The target is an ATP-cone domain-containing protein from Archaea.

Target sequence: MVLIVKRKGHKEKFDEKKAYASCYYAARNCHYSEQKSEKIASAALSKLKSWLKGKNEIDSAELFQFIAKQLKQIDKDAGFMYETHRDIN

Starting nanobody: QVQLVESGGGLVQAEGSLRLSCLVSGDTSSAYFMGWYRQAPGKQREFVARIFVPGPTDYADSVRGRFTISKDNSKKTLYLQMGSLQPEDTAVYYCRLVSYRDYWGQGTQVTVSS

Here is the predicted structure of the unmutated complex.
Amino acid sequence: MVLIVKRKGHKEKFDEKKAYASCYYAARNCHYSEQKSEKIASAALSKLKSWLKGKNEIDSAELFQFIAKQLKQIDKDAGFMYETHRDIN
Amino acid sequence: QVQLVESGGGLVQAEGSLRLSCLVSGDTSSAYFMGWYRQAPGKQREFVARIFVPGPTDYADSVRGRFTISKDNSKKTLYLQMGSLQPEDTAVYYCRLVSYRDYWGQGTQVTVSS
Repeated sequence: MVLIVKRKGHKEKFDEKKAYASCYYAARNCHYSEQKSEKIASAALSKLKSWLKGKNEIDSAELFQFIAKQLKQIDKDAGFMYETHRDIN
Repeated sequence: QVQLVESGGGLVQAEGSLRLSCLVSGDTSSAYFMGWYRQAPGKQREFVARIFVPGPTDYADSVRGRFTISKDNSKKTLYLQMGSLQPEDTAVYYCRLVSYRDYWGQGTQVTVSS
């Protein structure tokens, strides 16, 4: 179980389903097909889960920056779209 | 572990409505999304609608405004409400659930006559 340390210091559980949806919609907002958006989100989630192995806590900003970086490496426009629609949860 | 069983298909006249149901057995707590797909004869299977868990819905452009995906967690059932049906909507409709694995139902036939 990984906890996210929020800006105000409180903690919440990392929810991979929410991360997947955020990545998917970043791609859909680039007007990519459902199929391409699913592939982008799956690739990003795979890298995120590998990065989280062995971690107990991560800072909310660190999580956001890591996802944005992975999305940019997978698909530049999806990564930029993700950055401009920051997930506050 | 997870089984998906579609129902509610059938023959309907153009401009008619149908509601498809997908009964889900097993644990769905790890699902990222559920969705509906369809395959017409001689065509590739195509995306129709999806609902994230939790989260919003998404639709293919061809059905947006006419179809509505929803789910009832107490009945463990995914729905596709189909309105303003046209002959081009004729297909086998499949329920899909994606978690760490990709689960598909057997399909239910929808036939829209002119």

All structures and outcomes here are predicted by a computational model, and none has been tested experimentally.

## Mutant 1: CDR1 and CDR2

The nanobody substitutions S30R/R50K/F52D come out far behind the starting design in the prediction, with no reliable binding pose. Originally, binder F52 lies against target Y20, A21, Y24 and Y25, while binder R50 forms salt bridges with target E34 and E38. Burying an aspartate among those rings is probably costly, though the three changes cannot be separated.

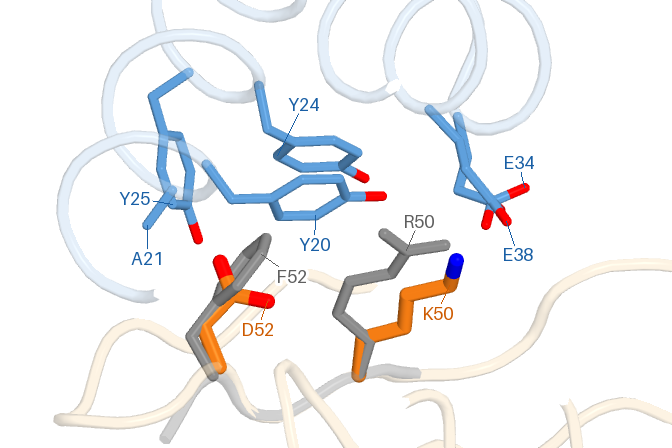
R50K/F52D overlaid on the earlier pose near target Y20, Y24, Y25, E34 and E38, with old side chains gray, new ones orange and target residues blue. Only one of the repeated predictions is pictured each time, with dashes for its possible hydrogen bonds; the description keeps to bonds found in a majority of the models.

## Mutant 2: leucine at 52

For S29H/S30A/F52L/T57P, the predicted effect is strongly negative, and the pose becomes uncertain. Leucine keeps position 52 hydrophobic but lacks a flat ring to lay against the target's tyrosines. Proline may also disturb the backbone at 57, which was hydrogen-bonded to target Y25.

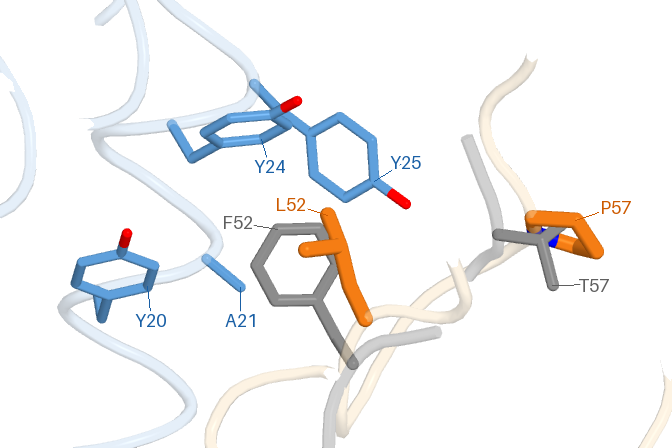
F52L/T57P beside target Y20, A21, Y24 and Y25.

## Mutant 3: histidine at 32

Y32H/P56R/D58Y falls far behind in the prediction and cannot be placed with confidence. Binder Y32 had hydrogen-bonded to target E16 and rested against K17, Y20 and L45. Binder D58 had paired with target R28, so removing that acid while adding an arginine nearby plausibly spoils the charge match.

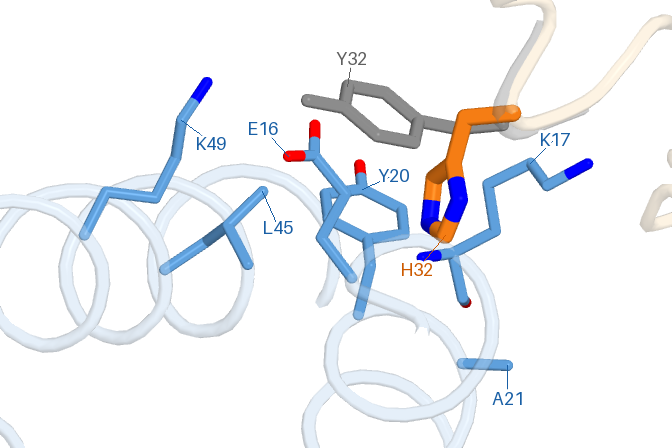
Y32H overlaid on the earlier pose, among target E16, K17, Y20 and L45.

## Mutant 4: two glutamines

The predicted effect of Y32Q/P54T/D58Q/Y59G is large and negative, leaving no dependable pose. Glutamine supplies neither the ring at 32 nor the charge at 58 that met target R28. Glycine may also loosen the backbone at 59, another partner of that arginine.

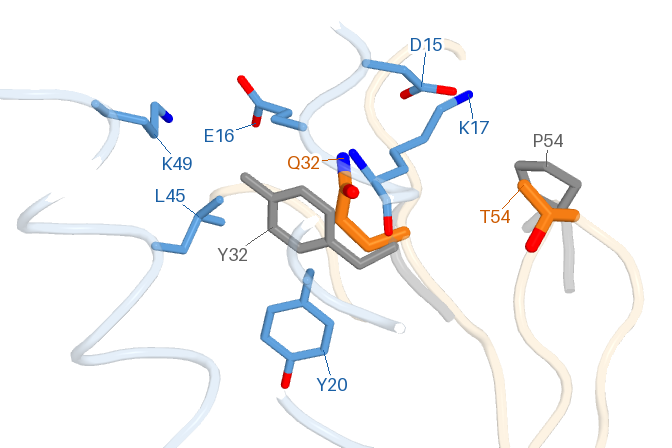
Y32Q/P54T on the earlier pose, near target D15, E16, K17 and Y20.

## Mutant 5: CDR2 and CDR3

T57E/Y100G/D102T comes out about level in the prediction and is not kept. Binder E57 retains the hydrogen bond to target Y25, understandably, since it is a backbone contact. Positions 100 and 102 have no lasting contact before or after.

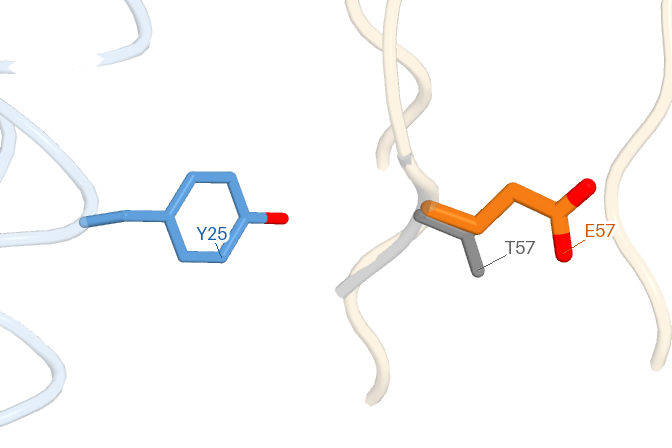
T57E next to target Y25.

## Mutant 6: branched side chains

With A31V/Y32V/P56I, the predicted effect is strongly negative, and no convincing complex emerges. Valine is hydrophobic but probably too short to reach across target Y20 and L45 as binder Y32 does. Replacing P56 could also alter the fit against target Y25.

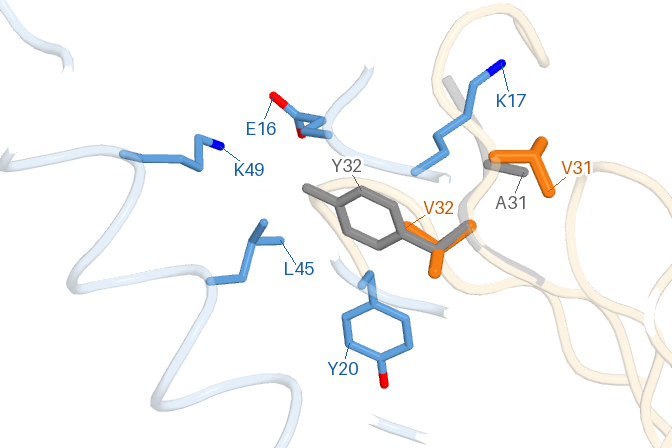
Y32V/A31V on the earlier pose, facing target E16, K17, Y20 and L45.

## Mutant 7: positions 32, 50 and 52

Y32M/R50I/F52V lands far behind in the prediction, without a trustworthy pose. It removes two rings that touch target Y20, along with binder R50's salt bridges. All three replacements are nonpolar, which suggests that hydrophobicity alone cannot stand in for shape and charge.

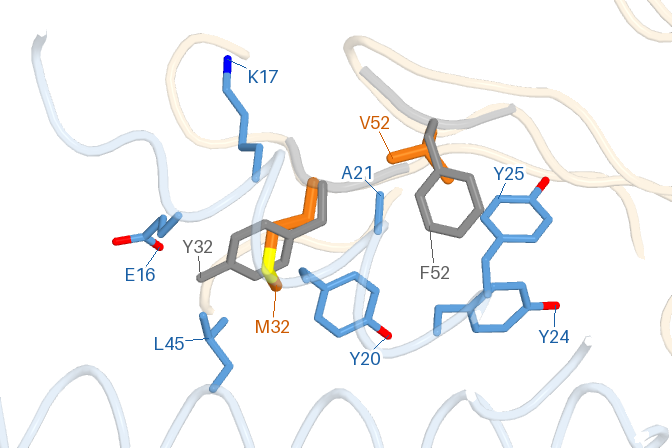
Y32M/F52V on the earlier pose, with target Y20, Y24, Y25 and L45.

## Mutant 8: phenylalanine at 32

Y32F/T57E/S99G comes out ahead in the prediction and replaces the starting design as the running best. Binder F32 gives up the hydrogen bond to target E16 but still packs against E16, K17, Y20 and L45, so the ring seems to matter more than the hydroxyl. Neither E57 nor G99 holds a steady contact. Binder R50 gains a hydrogen bond to target Y24 and loses its salt bridge to E38. No single substitution can take the credit.

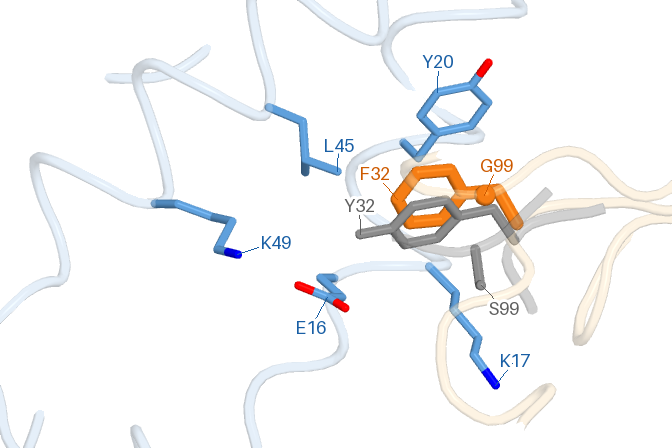
Y32F/S99G with target E16, K17, Y20, L45 and K49.

## Mutant 9: three phenylalanines

F32K/F33R/F52V has a strongly negative predicted effect relative to the new running best, and its placement is unreliable. All three binder rings had gathered around target Y20. Two cations and a small valine probably cannot rebuild that nonpolar enclosure.

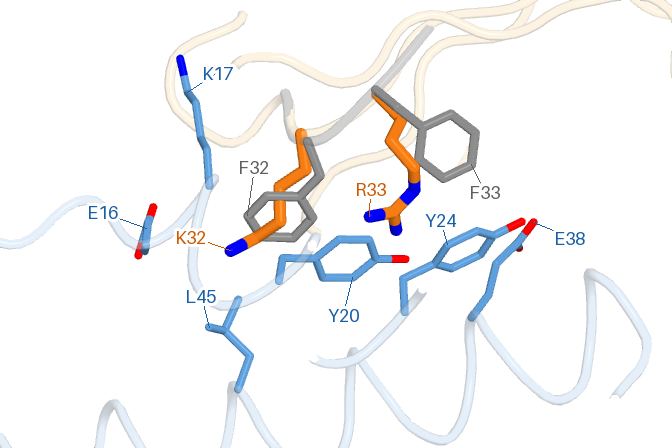
F33R/F32K on the earlier pose, near target E16, Y20, E38 and L45.

## Mutant 10: small polar residues and a leucine

The predicted effect of T28S/S30N/A31S/P56L is positive, and all four are carried forward. The backbone hydrogen bond to target K17 shifts from binder S29 to S31, and binder V53 now leans on that lysine in place of F32. Binder R50 regains its salt bridge to target E38. L56 only grazes target A21 and Y25, whereas proline packed against Y25, so the gain may reflect the loops settling differently.

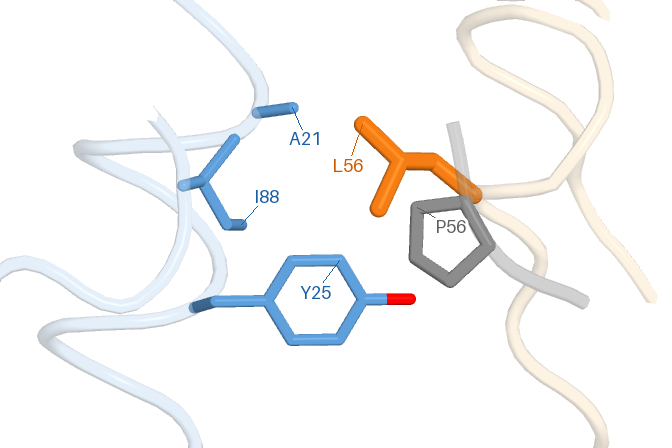
P56L beside target A21, Y25 and I88.

## Mutant 11: positions 31 to 33 and 59

S31T/F32E/F33M/Y59L comes out behind in the prediction. Binder E32 exchanges packing against target E16, Y20 and L45 for a likely repulsion from E16. Binder M33 only brushes target E38 and no longer covers Y20, and T31 loses the backbone bond to target K17. Position 59 stays marginal.

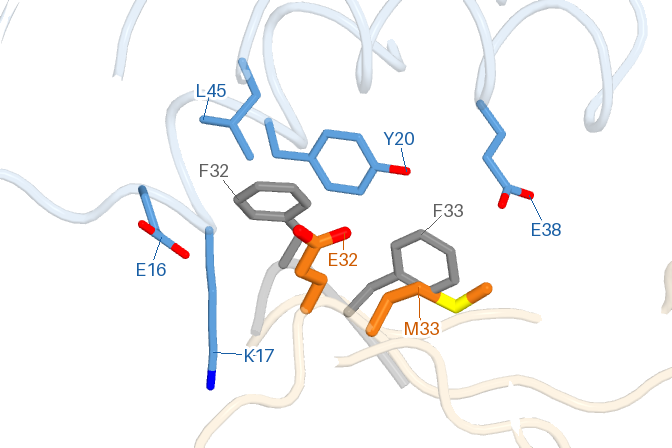
F32E/F33M among target E16, K17, Y20, E38 and L45.

## Mutant 12: all three loops

For S29G/N30V/Y59N/R96L, the predicted effect is heavily negative, with no credible pose. The first three positions had only glancing contacts, whereas binder R96 formed a salt bridge with target E38. Losing that pair is the likeliest cause, although a change in CDR1 shape could contribute.

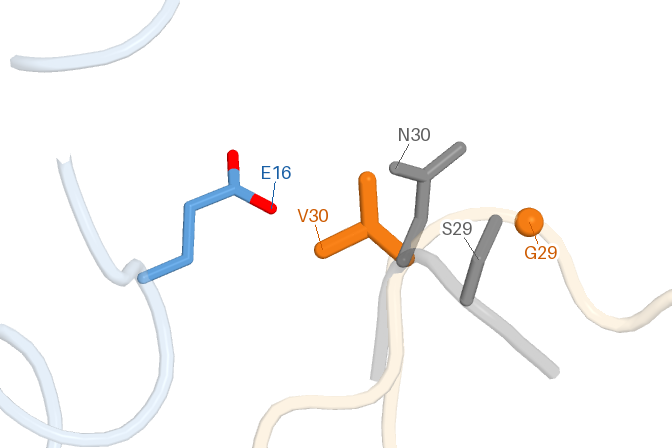
N30V/S29G on the earlier pose, near target E16.

## Mutant 13: amides and an alanine

S31N/F33Q/R50Q/L56A ends up far behind in the prediction, its pose unresolved. Binder F33 had lain against target Y20 and E38, while binder R50 rested on target Y24 and paired with E38. Neutral glutamines presumably replace neither the broad ring nor the charge.

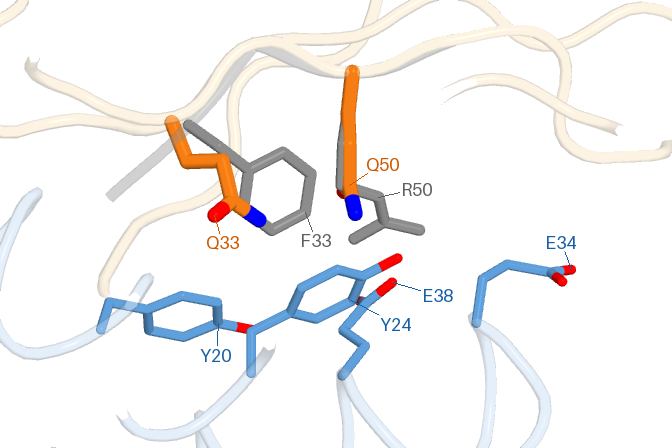
R50Q/F33Q on the earlier pose, with target Y20, Y24, E34 and E38.

## Mutant 14: positions 29 and 100

S29F/Y100D comes out ahead in the prediction and becomes the running best. F29 makes no stable contact. Binder Y100, which by now was hydrogen-bonded to target E16 and packed against K49, becomes an aspartate that just reaches K49. Elsewhere, binder V53 gains packing with target K18 and binder D58 with target Y25, while R50 loses its bridge to target E38. Attraction between aspartate and lysine may help, but the contacts do not clearly explain the gain.

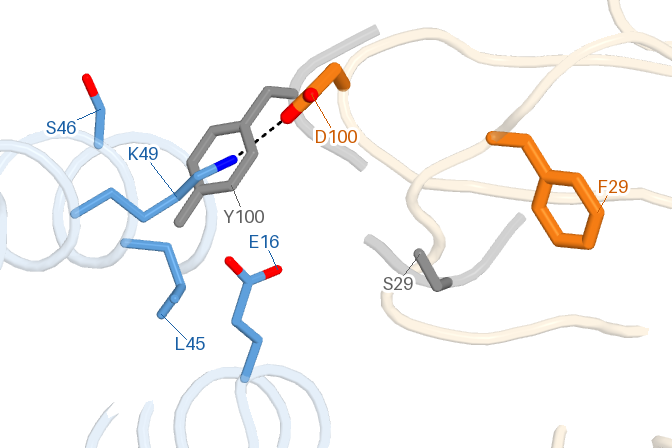
Y100D/S29F with target E16, L45, S46 and K49.

## Mutant 15: isoleucine at 32

The predicted effect of N30S/S31A/F32I/D100G is negative. In the running best, N30 hydrogen-bonds to target E16, and serine loses that contact. Binder I32 holds on to target Y20 but not E16 or L45, again suggesting that a ring spans this site better. Binder R50 recovers its bridge to target E38, which evidently does not compensate.

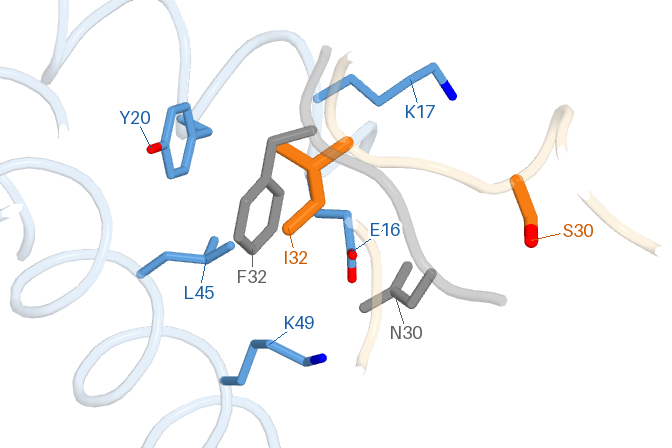
F32I/N30S facing target E16, K17, Y20 and L45.

## Mutant 16: position 31 and CDR2

S31E/R50Q/F52D/V53Y comes out far behind in the prediction, with no well-defined pose. Aspartate again replaces the ring lying among the target's tyrosines, and glutamine cannot keep binder R50's salt bridge to target E34. Tyrosine may also be too bulky where V53 met target K17 and K18.

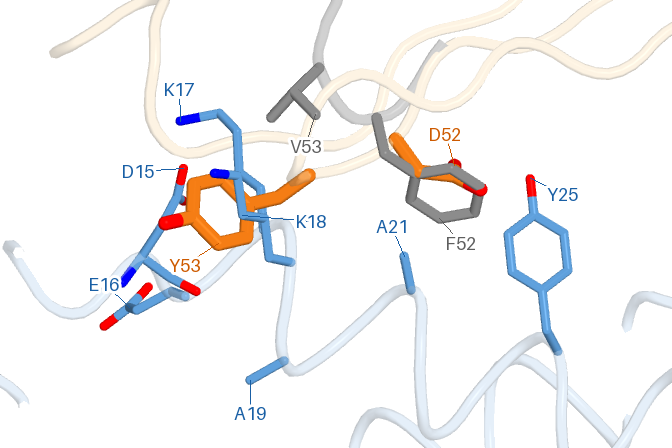
V53Y/F52D on the earlier pose, near target K17, K18, A21 and Y25.

## What the target wants

The best design overall is mutant 14, which carries T28S/S29F/S30N/A31S/Y32F/P56L/T57E/S99G/Y100D. It comes out far ahead of the start in the prediction, with a confidently modelled interface.

Final nanobody: QVQLVESGGGLVQAEGSLRLSCLVSGDSFNSFFMGWYRQAPGKQREFVARIFVPGLEDYADSVRGRFTISKDNSKKTLYLQMGSLQPEDTAVYYCRLVGDRDYWGQGTQVTVSS

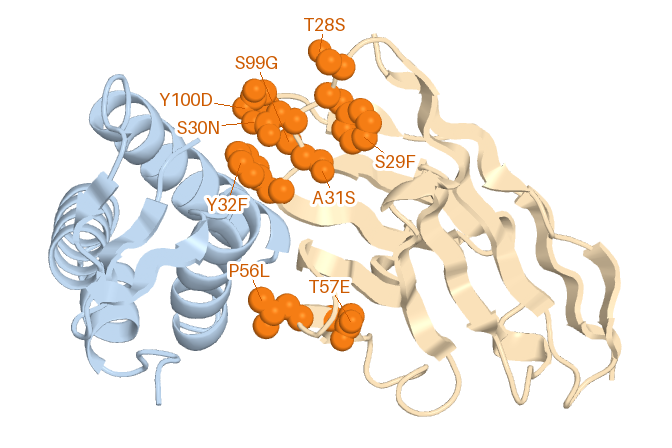
The whole final complex, with the target pale blue, the binder pale orange and side chains that differ from the start as orange spheres.

The predictions favor aromatic rings at binder positions 32, 33 and 52, surrounding Y20 on the target's helical face. F32 extends to target E16 and L45, F33 to target E38, and F52 to target A21, Y24 and Y25. Beside this cluster they favor arginines, with binder R50 pairing with target E34 and lying on Y24, and binder R96 pairing with target E38. Support comes from hydrogen bonds by binder N30 and Y37 to target E16 and E34, and from packing by V53 on target K17 and K18 and by D58 on target Y25.

The room for change lies at the binder's rim, in positions 28 to 31, 56, 57, 99 and 100. Every mutant that replaces one of the three rings with a charged, polar or aliphatic side chain, or gives up either arginine or D58, comes out behind. Because substitutions always come in groups, each position's role is an inference, but the predictions favor keeping that core and especially avoiding acids at 32 and 52.